Biochemist: The target is a hemerythrin domain-containing protein from Streptomyces, possibly just one domain of it: MPKIDLSRDIHMGQRARLFALAVELGAADISHPGPAADQAERCLAMTQELREHADHEDTFIHQLLRERAPQAADALEAEHVRLDAAFVALDDLARALPARPVDSLADAQHALYLALNEVISAYLAHLHAEETVAMPALWEYARPGCRVRHVVHFVQI

The starting design is a 65-residue minibinder: PLSKELKKKLLEALKDFGGEMKRLVAFLEAMDSSSGGDPYKKIIENLKSSIEKIKEAKKIVREDD

Here is the predicted structure of the unmutated complex.
Amino acid sequence: MPKIDLSRDIHMGQRARLFALAVELGAADISHPGPAADQAERCLAMTQELREHADHEDTFIHQLLRERAPQAADALEAEHVRLDAAFVALDDLARALPARPVDSLADAQHALYLALNEVISAYLAHLHAEETVAMPALWEYARPGCRVRHVVHFVQI
Amino acid sequence: PLSKELKKKLLEALKDFGGEMKRLVAFLEAMDSSSGGDPYKKIIENLKSSIEKIKEAKKIVREDD
């Protein structure tokens, strides 16, 4: 049975979403309040979905990592805490954007763009650590011959 | 064989990751629709393939004794 890396596909989709949003924010016509509000809404939806992904990983992976690679589990949880701080900062700017006066909108959108770049930087580092350290460590300790191992191979978390 | 608790956790994770993939597909398809090309076509195809494979994985887990 060929291996299927489902977390790789999710992570590639998340990267594509983050990069698309950065391009849109950087190219935006900041003289128009409607597009600014749409961008803010997209940022809030994105951070919510990235938080949900992290929660799903913690719920599913946490027990397995704790049992087989506790240091990797500690590092992953610590990284999720740092990421939440970056998400909060972006969310605060996004929520404030619709109330900004038109003549301050350009500066507010640029601040949002920079905060998005900070989230992207932190999130890319997080995804790299998951794919190169945490997932290999979990996989190395999966029990040979267990049906769970075959499902983990199929999912490749 | 899988314990009852591990089976439940695996099915829940497969459902959650499948849902994430479907939402990513919807987002990326909307981005392709508003562009002059299909920049996300391959990523979308890979996600859709993985969504189908999640259905097979759920069957394997459910049928484990």

Where does it sit?

Structural biologist: Its first helix lies across the target's Ile10, Arg17, His53, His56 and Phe60, while its second meets the target's N-terminal stretch around Ile4, Leu6 and Asp9. Every structure and binding outcome here is computed rather than measured. Each design modifies the best so far, which we call the template.

Biochemist: What happens with glutamate in place of the binder's Leu28 and phenylalanine in place of Ala57?

Structural biologist: Computed binding holds level, so the template stands. Leu28 rests on the target's Ala16, which glutamate only grazes. Position 57 trades the target's Phe154 for Pro2, Lys3 and Ile4, so gains and losses may cancel.

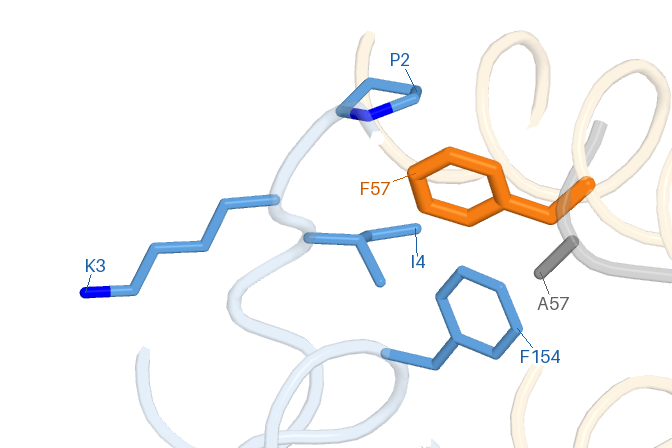
Phenylalanine in place of Ala57 near the target's Pro2, Lys3, Ile4 and Phe154, with the old side chain gray, the new one orange and target residues blue. These views use one predicted model apiece and draw its polar contacts as dashes; the text goes by what most predictions agree on, which may be fewer bonds.

Biochemist: And phenylalanine in place of Lys9?

Structural biologist: Predicted binding goes up, and this becomes the template. Lysine hydrogen-bonds to the target's Gln63, whereas the ring lies against its Phe60 and Val151. Covering that nonpolar patch is probably worth more than an exposed hydrogen bond.

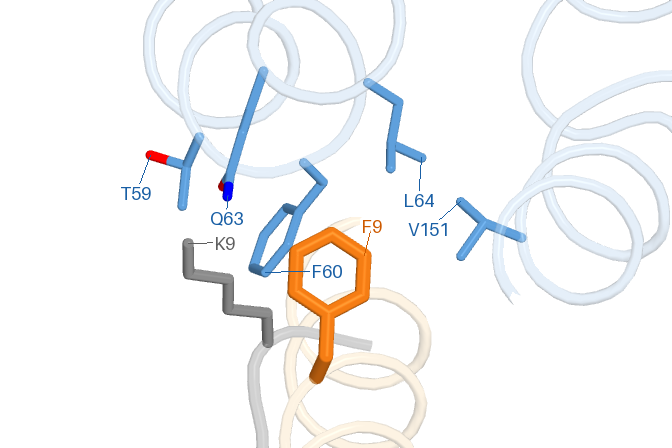
Phenylalanine in place of Lys9, with the target's Phe60, Gln63, Leu64 and Val151.

Biochemist: What about methionine in place of Ala13, with asparagine in place of Met31?

Structural biologist: The design ranks about even, and neither is kept. Methionine retains alanine's contact with the target's Phe60 and also reaches Phe154. Position 31 goes from skimming the target's Ala20 to hydrogen-bonding with Arg42. These additions bring no evident benefit.

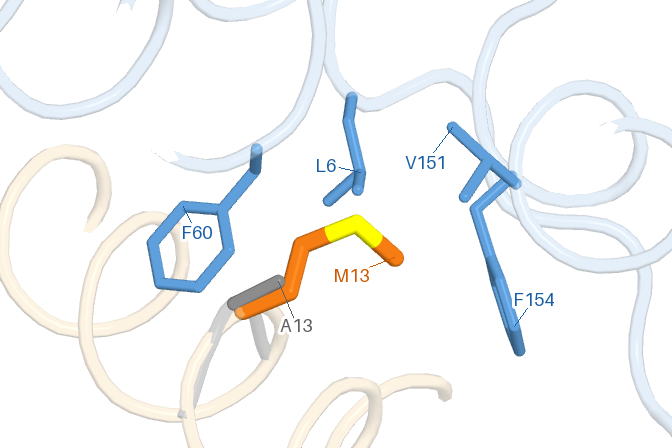
Methionine in place of Ala13, with the target's Leu6, Phe60, Val151 and Phe154.

Biochemist: Suppose we put leucine in place of Ala13 and tryptophan in place of Ser50?

Structural biologist: That scores far below the template. Leucine still meets the target's Phe60. Tryptophan keeps serine's hydrogen bond to the target's Asp9 and spreads over Ile4, Asp5 and Leu6, but the binder's Glu12 and Asp16 come off Phe60. The bulky ring may shift the binder, though either substitution could be responsible.

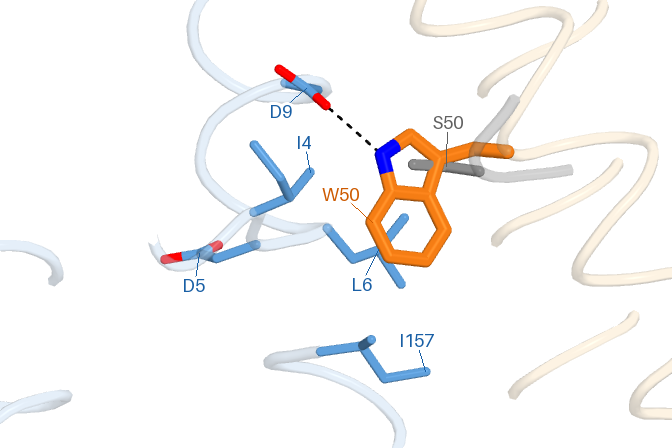
Tryptophan in place of Ser50, with the target's Ile4, Asp5, Leu6 and Asp9.

Biochemist: How does tyrosine in place of Lys53 fare?

Structural biologist: It ranks far worse. Lysine lies along the target's Pro2 and Ile4 and hydrogen-bonds to the backbone of Lys3. A rigid ring may be unable to follow that loop, but the variant cannot be placed reliably on the target, so this is conjecture.

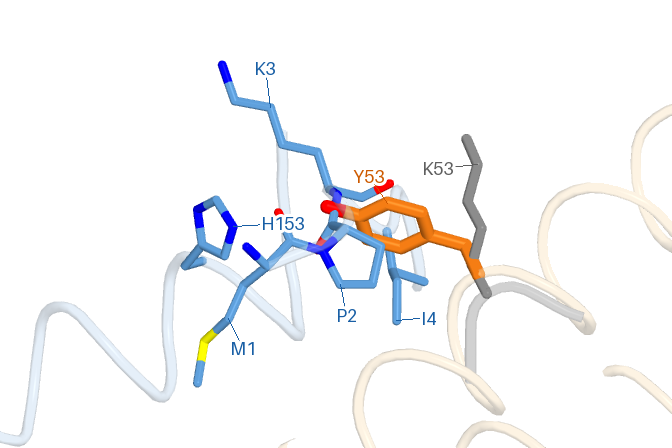
Tyrosine in place of Lys53, laid onto the template's pose beside the target's Pro2, Lys3 and Ile4.

Biochemist: What if methionine in place of Ala13 comes with alanine in place of Asp16?

Structural biologist: Computed binding goes up, and both enter the template. Methionine extends beyond the target's Phe60 to Leu6 and Val151. Alanine touches the target's His56 and Phe60 as aspartate does, without holding a charge against them. Methionine gives no gain in its earlier pairing, so removing that charge may matter, but neither substitution is isolated.

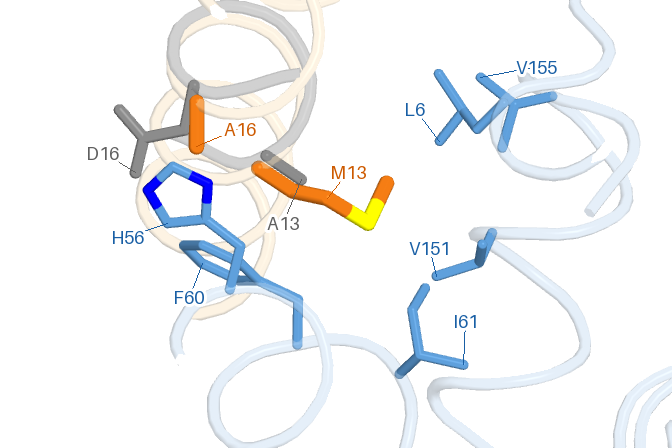
Methionine in place of Ala13 and alanine in place of Asp16, with the target's Leu6, His56, Phe60 and Val151.

Biochemist: And valine in place of Phe9, plus tryptophan in place of Met21?

Structural biologist: Predicted binding goes down sharply. In this template Phe9 covers the target's Phe60 and Leu64, whereas valine scarcely reaches Phe60. Tryptophan meets the target's Leu6 and Ile10 as methionine does, but the binder's Phe17 loses Ile10 and Glu57. Lost coverage and crowding could both contribute.

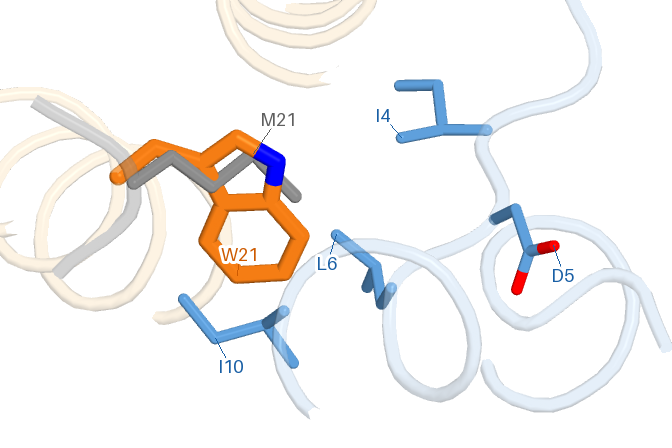
Tryptophan in place of Met21, with the target's Ile4, Leu6 and Ile10.

Biochemist: What about aspartate in place of both the binder's Leu6 and Asn46?

Structural biologist: The ranking hardly moves, and the template stays. Position 6 exchanges packing against the target's Arg147 and His150 for a salt bridge to Arg147. Asn46 only brushes the target's Asp9, and aspartate there brings like charges together.

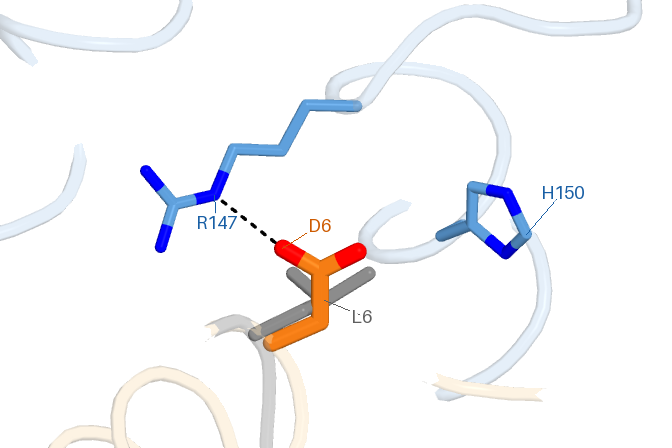
Aspartate in place of the binder's Leu6, with the target's Arg147 and His150.

Biochemist: And glutamate in place of that Leu6, with lysine in place of Arg23?

Structural biologist: This scores level with the template and is set aside. Glutamate loses the target's Arg147 but lies against His150 and hydrogen-bonds to it. Lysine preserves arginine's salt bridge to the target's Glu52, so a positive charge may be all that position needs.

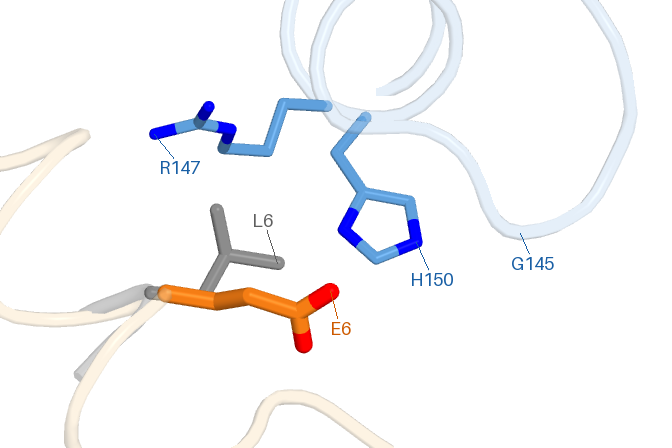
Glutamate in place of the binder's Leu6, with the target's Arg147 and His150.

Biochemist: What does aspartate in place of Asn46 do alone?

Structural biologist: Computed binding is essentially unchanged, and it is not kept. A glancing contact with the target's Asp9 again becomes a meeting of like charges, perhaps softened by water. So it probably hides no large gain from aspartate at position 6 in their earlier pairing.

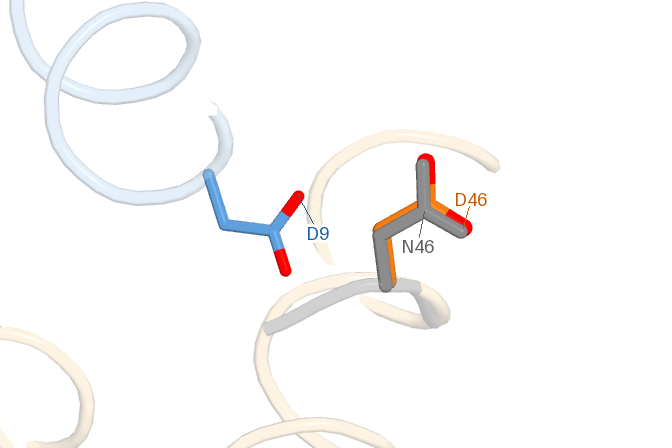
Aspartate in place of Asn46, with the target's Asp9.

Biochemist: How about leucine in place of both Phe27 and Ser34?

Structural biologist: The pair ranks better and joins the template. Leu27 leans on the target's Arg17 as the ring does, and neither residue at 34 makes lasting contact. Elsewhere, the binder's Phe17 gains the target's His53, Met31 gains Arg17, and Ile43 gains Met12. The helices may settle closer, helped by a smaller residue at 27 or a better helix former at 34, but the credit cannot be divided.

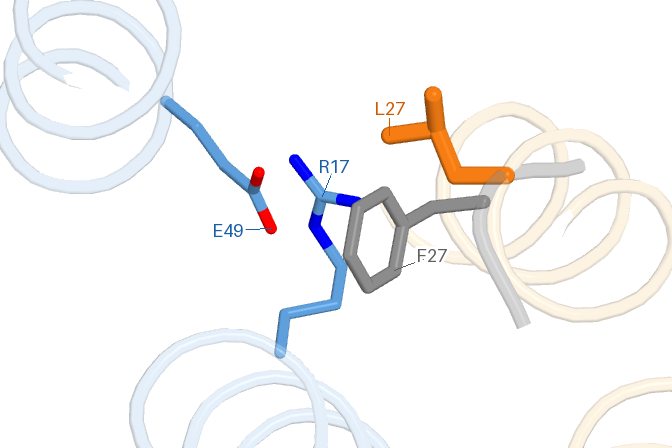
Leucine in place of Phe27, with the target's Arg17 and Glu49.

Biochemist: What happens with arginine in place of Phe17?

Structural biologist: It is expected to hurt binding. The ring nestles among the target's Leu6, Ile10, His53, His56, Glu57, Phe60 and Ile61. Arginine keeps only Leu6 and Ile10, adding a hydrogen bond to the Leu6 backbone. A charged chain seems a poor filler for this largely nonpolar pocket.

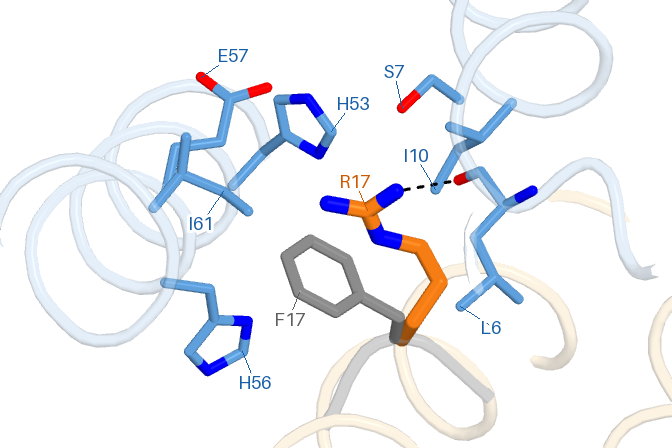
Arginine in place of Phe17, with the target's Leu6, Ile10, His53, His56, Glu57 and Ile61.

Biochemist: And glycine in place of the binder's Ala16, with alanine in place of Glu20?

Structural biologist: That scores below the template. Glycine gives up the target's Phe60 and hardly meets His56. Glu20 lies against the target's Ile10 and hydrogen-bonds to His53 and His56, while alanine merely skims Ile10. The binder's Phe17 also loses part of its pocket. Missing hydrogen bonds and a helix loosened by glycine are both plausible causes.

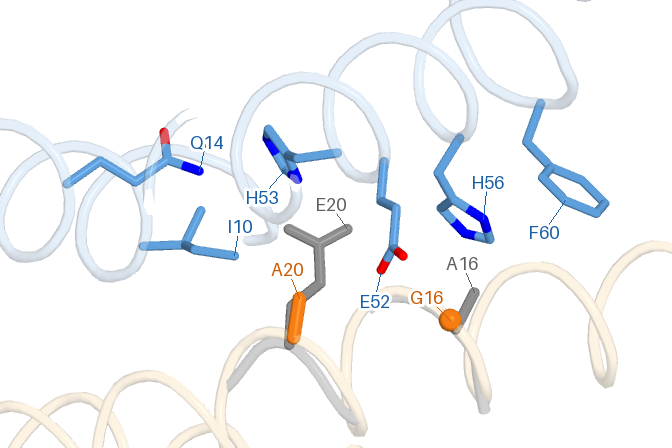
Alanine in place of Glu20 and glycine in place of the binder's Ala16, with the target's Ile10, His53, His56 and Phe60.

Biochemist: What of methionine in place of Leu10 and phenylalanine in place of Tyr40?

Structural biologist: They rank alongside the template, which stays. Methionine reaches the target's Val151, where leucine has no stable partner. Either ring at 40 rests on the target's Ala16, suggesting the hydroxyl matters little.

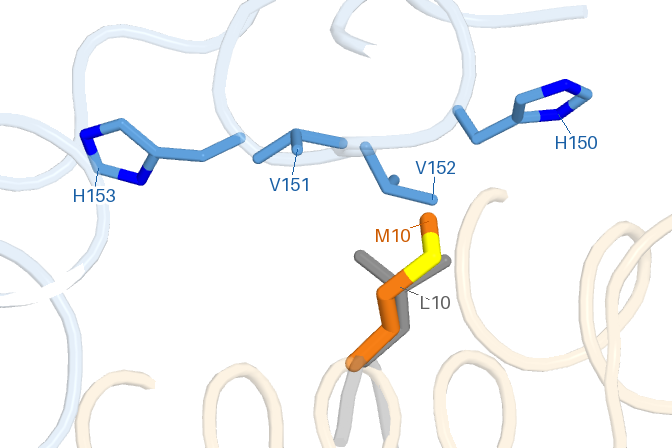
Methionine in place of Leu10, with the target's His150 and Val151.

Biochemist: And asparagine in place of Leu27, together with aspartate in place of Met31?

Structural biologist: Predicted binding goes down. Asparagine still touches the target's Arg17, but aspartate leaves it for a salt bridge with Arg42. Arginine's stem is nonpolar, and leucine and methionine probably cover it better than this polar pair.

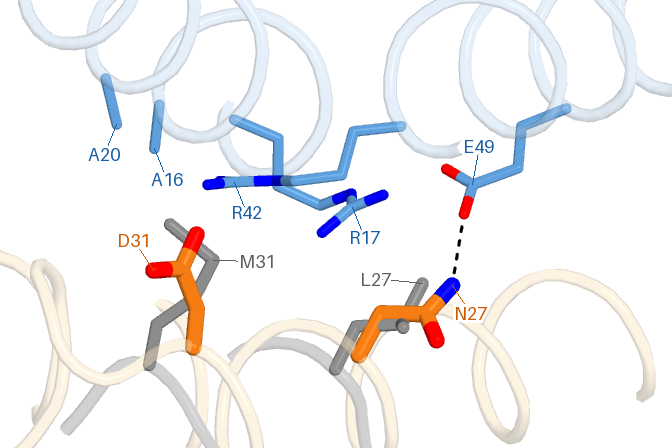
Aspartate in place of Met31 and asparagine in place of Leu27, with the target's Arg17 and Arg42.

Biochemist: What about leucine in place of the binder's Ala16 and asparagine in place of Ser50?

Structural biologist: Computed binding stays about the same, so neither carries forward. Leucine keeps the target's His56 and Phe60. Asparagine retains the hydrogen bond to the target's Asp9, adds one to the Asp5 backbone and touches Ile4. The binder's Phe17 loses Ile10 and His53, which may offset those gains.

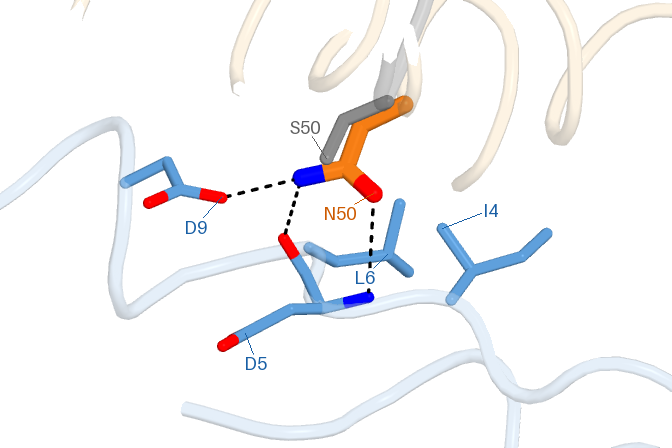
Asparagine in place of Ser50, with the target's Ile4, Asp5 and Asp9.

Biochemist: And isoleucine in place of Met13?

Structural biologist: It scores about even, leaving the template unchanged. Methionine here meets the target's Phe60, and isoleucine meets both Phe60 and Leu6, so either nonpolar shape appears to fit.

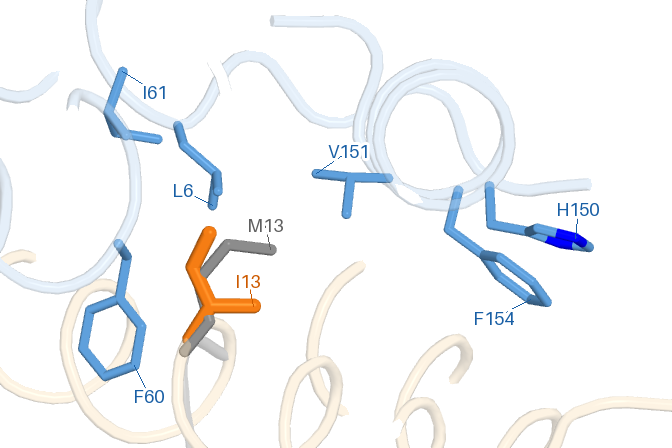
Isoleucine in place of Met13, with the target's Leu6, Phe60 and Val151.

Biochemist: Which design comes out best overall?

Structural biologist: The one with phenylalanine in place of Lys9, methionine in place of Ala13, alanine in place of Asp16, and leucine in place of both Phe27 and Ser34. It ranks far better than the start, with a confidently predicted interface.

Its sequence is: PLSKELKKFLLEMLKAFGGEMKRLVALLEAMDSLSGGDPYKKIIENLKSSIEKIKEAKKIVREDD

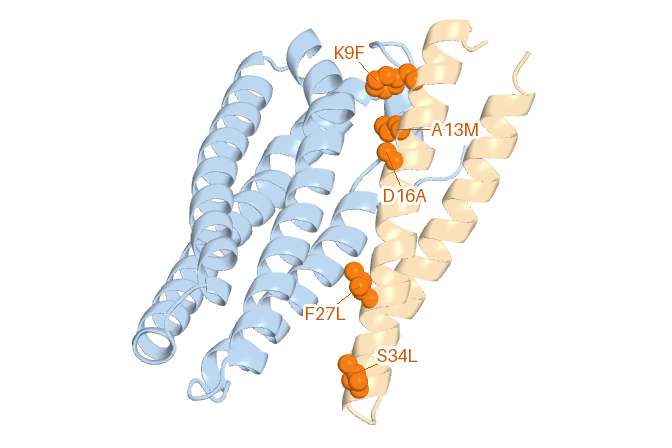
The whole final complex, with the target pale blue, the binder pale orange and the side chains that differ from the start as orange spheres.

Biochemist: So what does this target want from a binder?

Structural biologist: The predictions favor a nonpolar helix face around the target's Phe60: aromatic rings at binder positions 9 and 17, methionine or isoleucine at 13, and alanine or perhaps leucine at 16. Further along, they favor leucine at 27 and methionine at 31 against the target's Arg17.

The best design also keeps Glu20 for the target's His53 and His56, a positive charge at 23 for Glu52, a modest polar residue at 50 for Asp9, and Lys53 along the N-terminal loop. Binder positions 6, 10 and 46 look tolerant.

The clearest things to avoid are arginine at 17 and tyrosine at 53. Evidence from paired substitutions also warns against tryptophan at 21 or 50, shrinking 9, 16 or 20, and making both 27 and 31 polar. An added contact alone does not reliably raise predicted binding, especially when packing around the target's Phe60 or the binder's Phe17 is lost.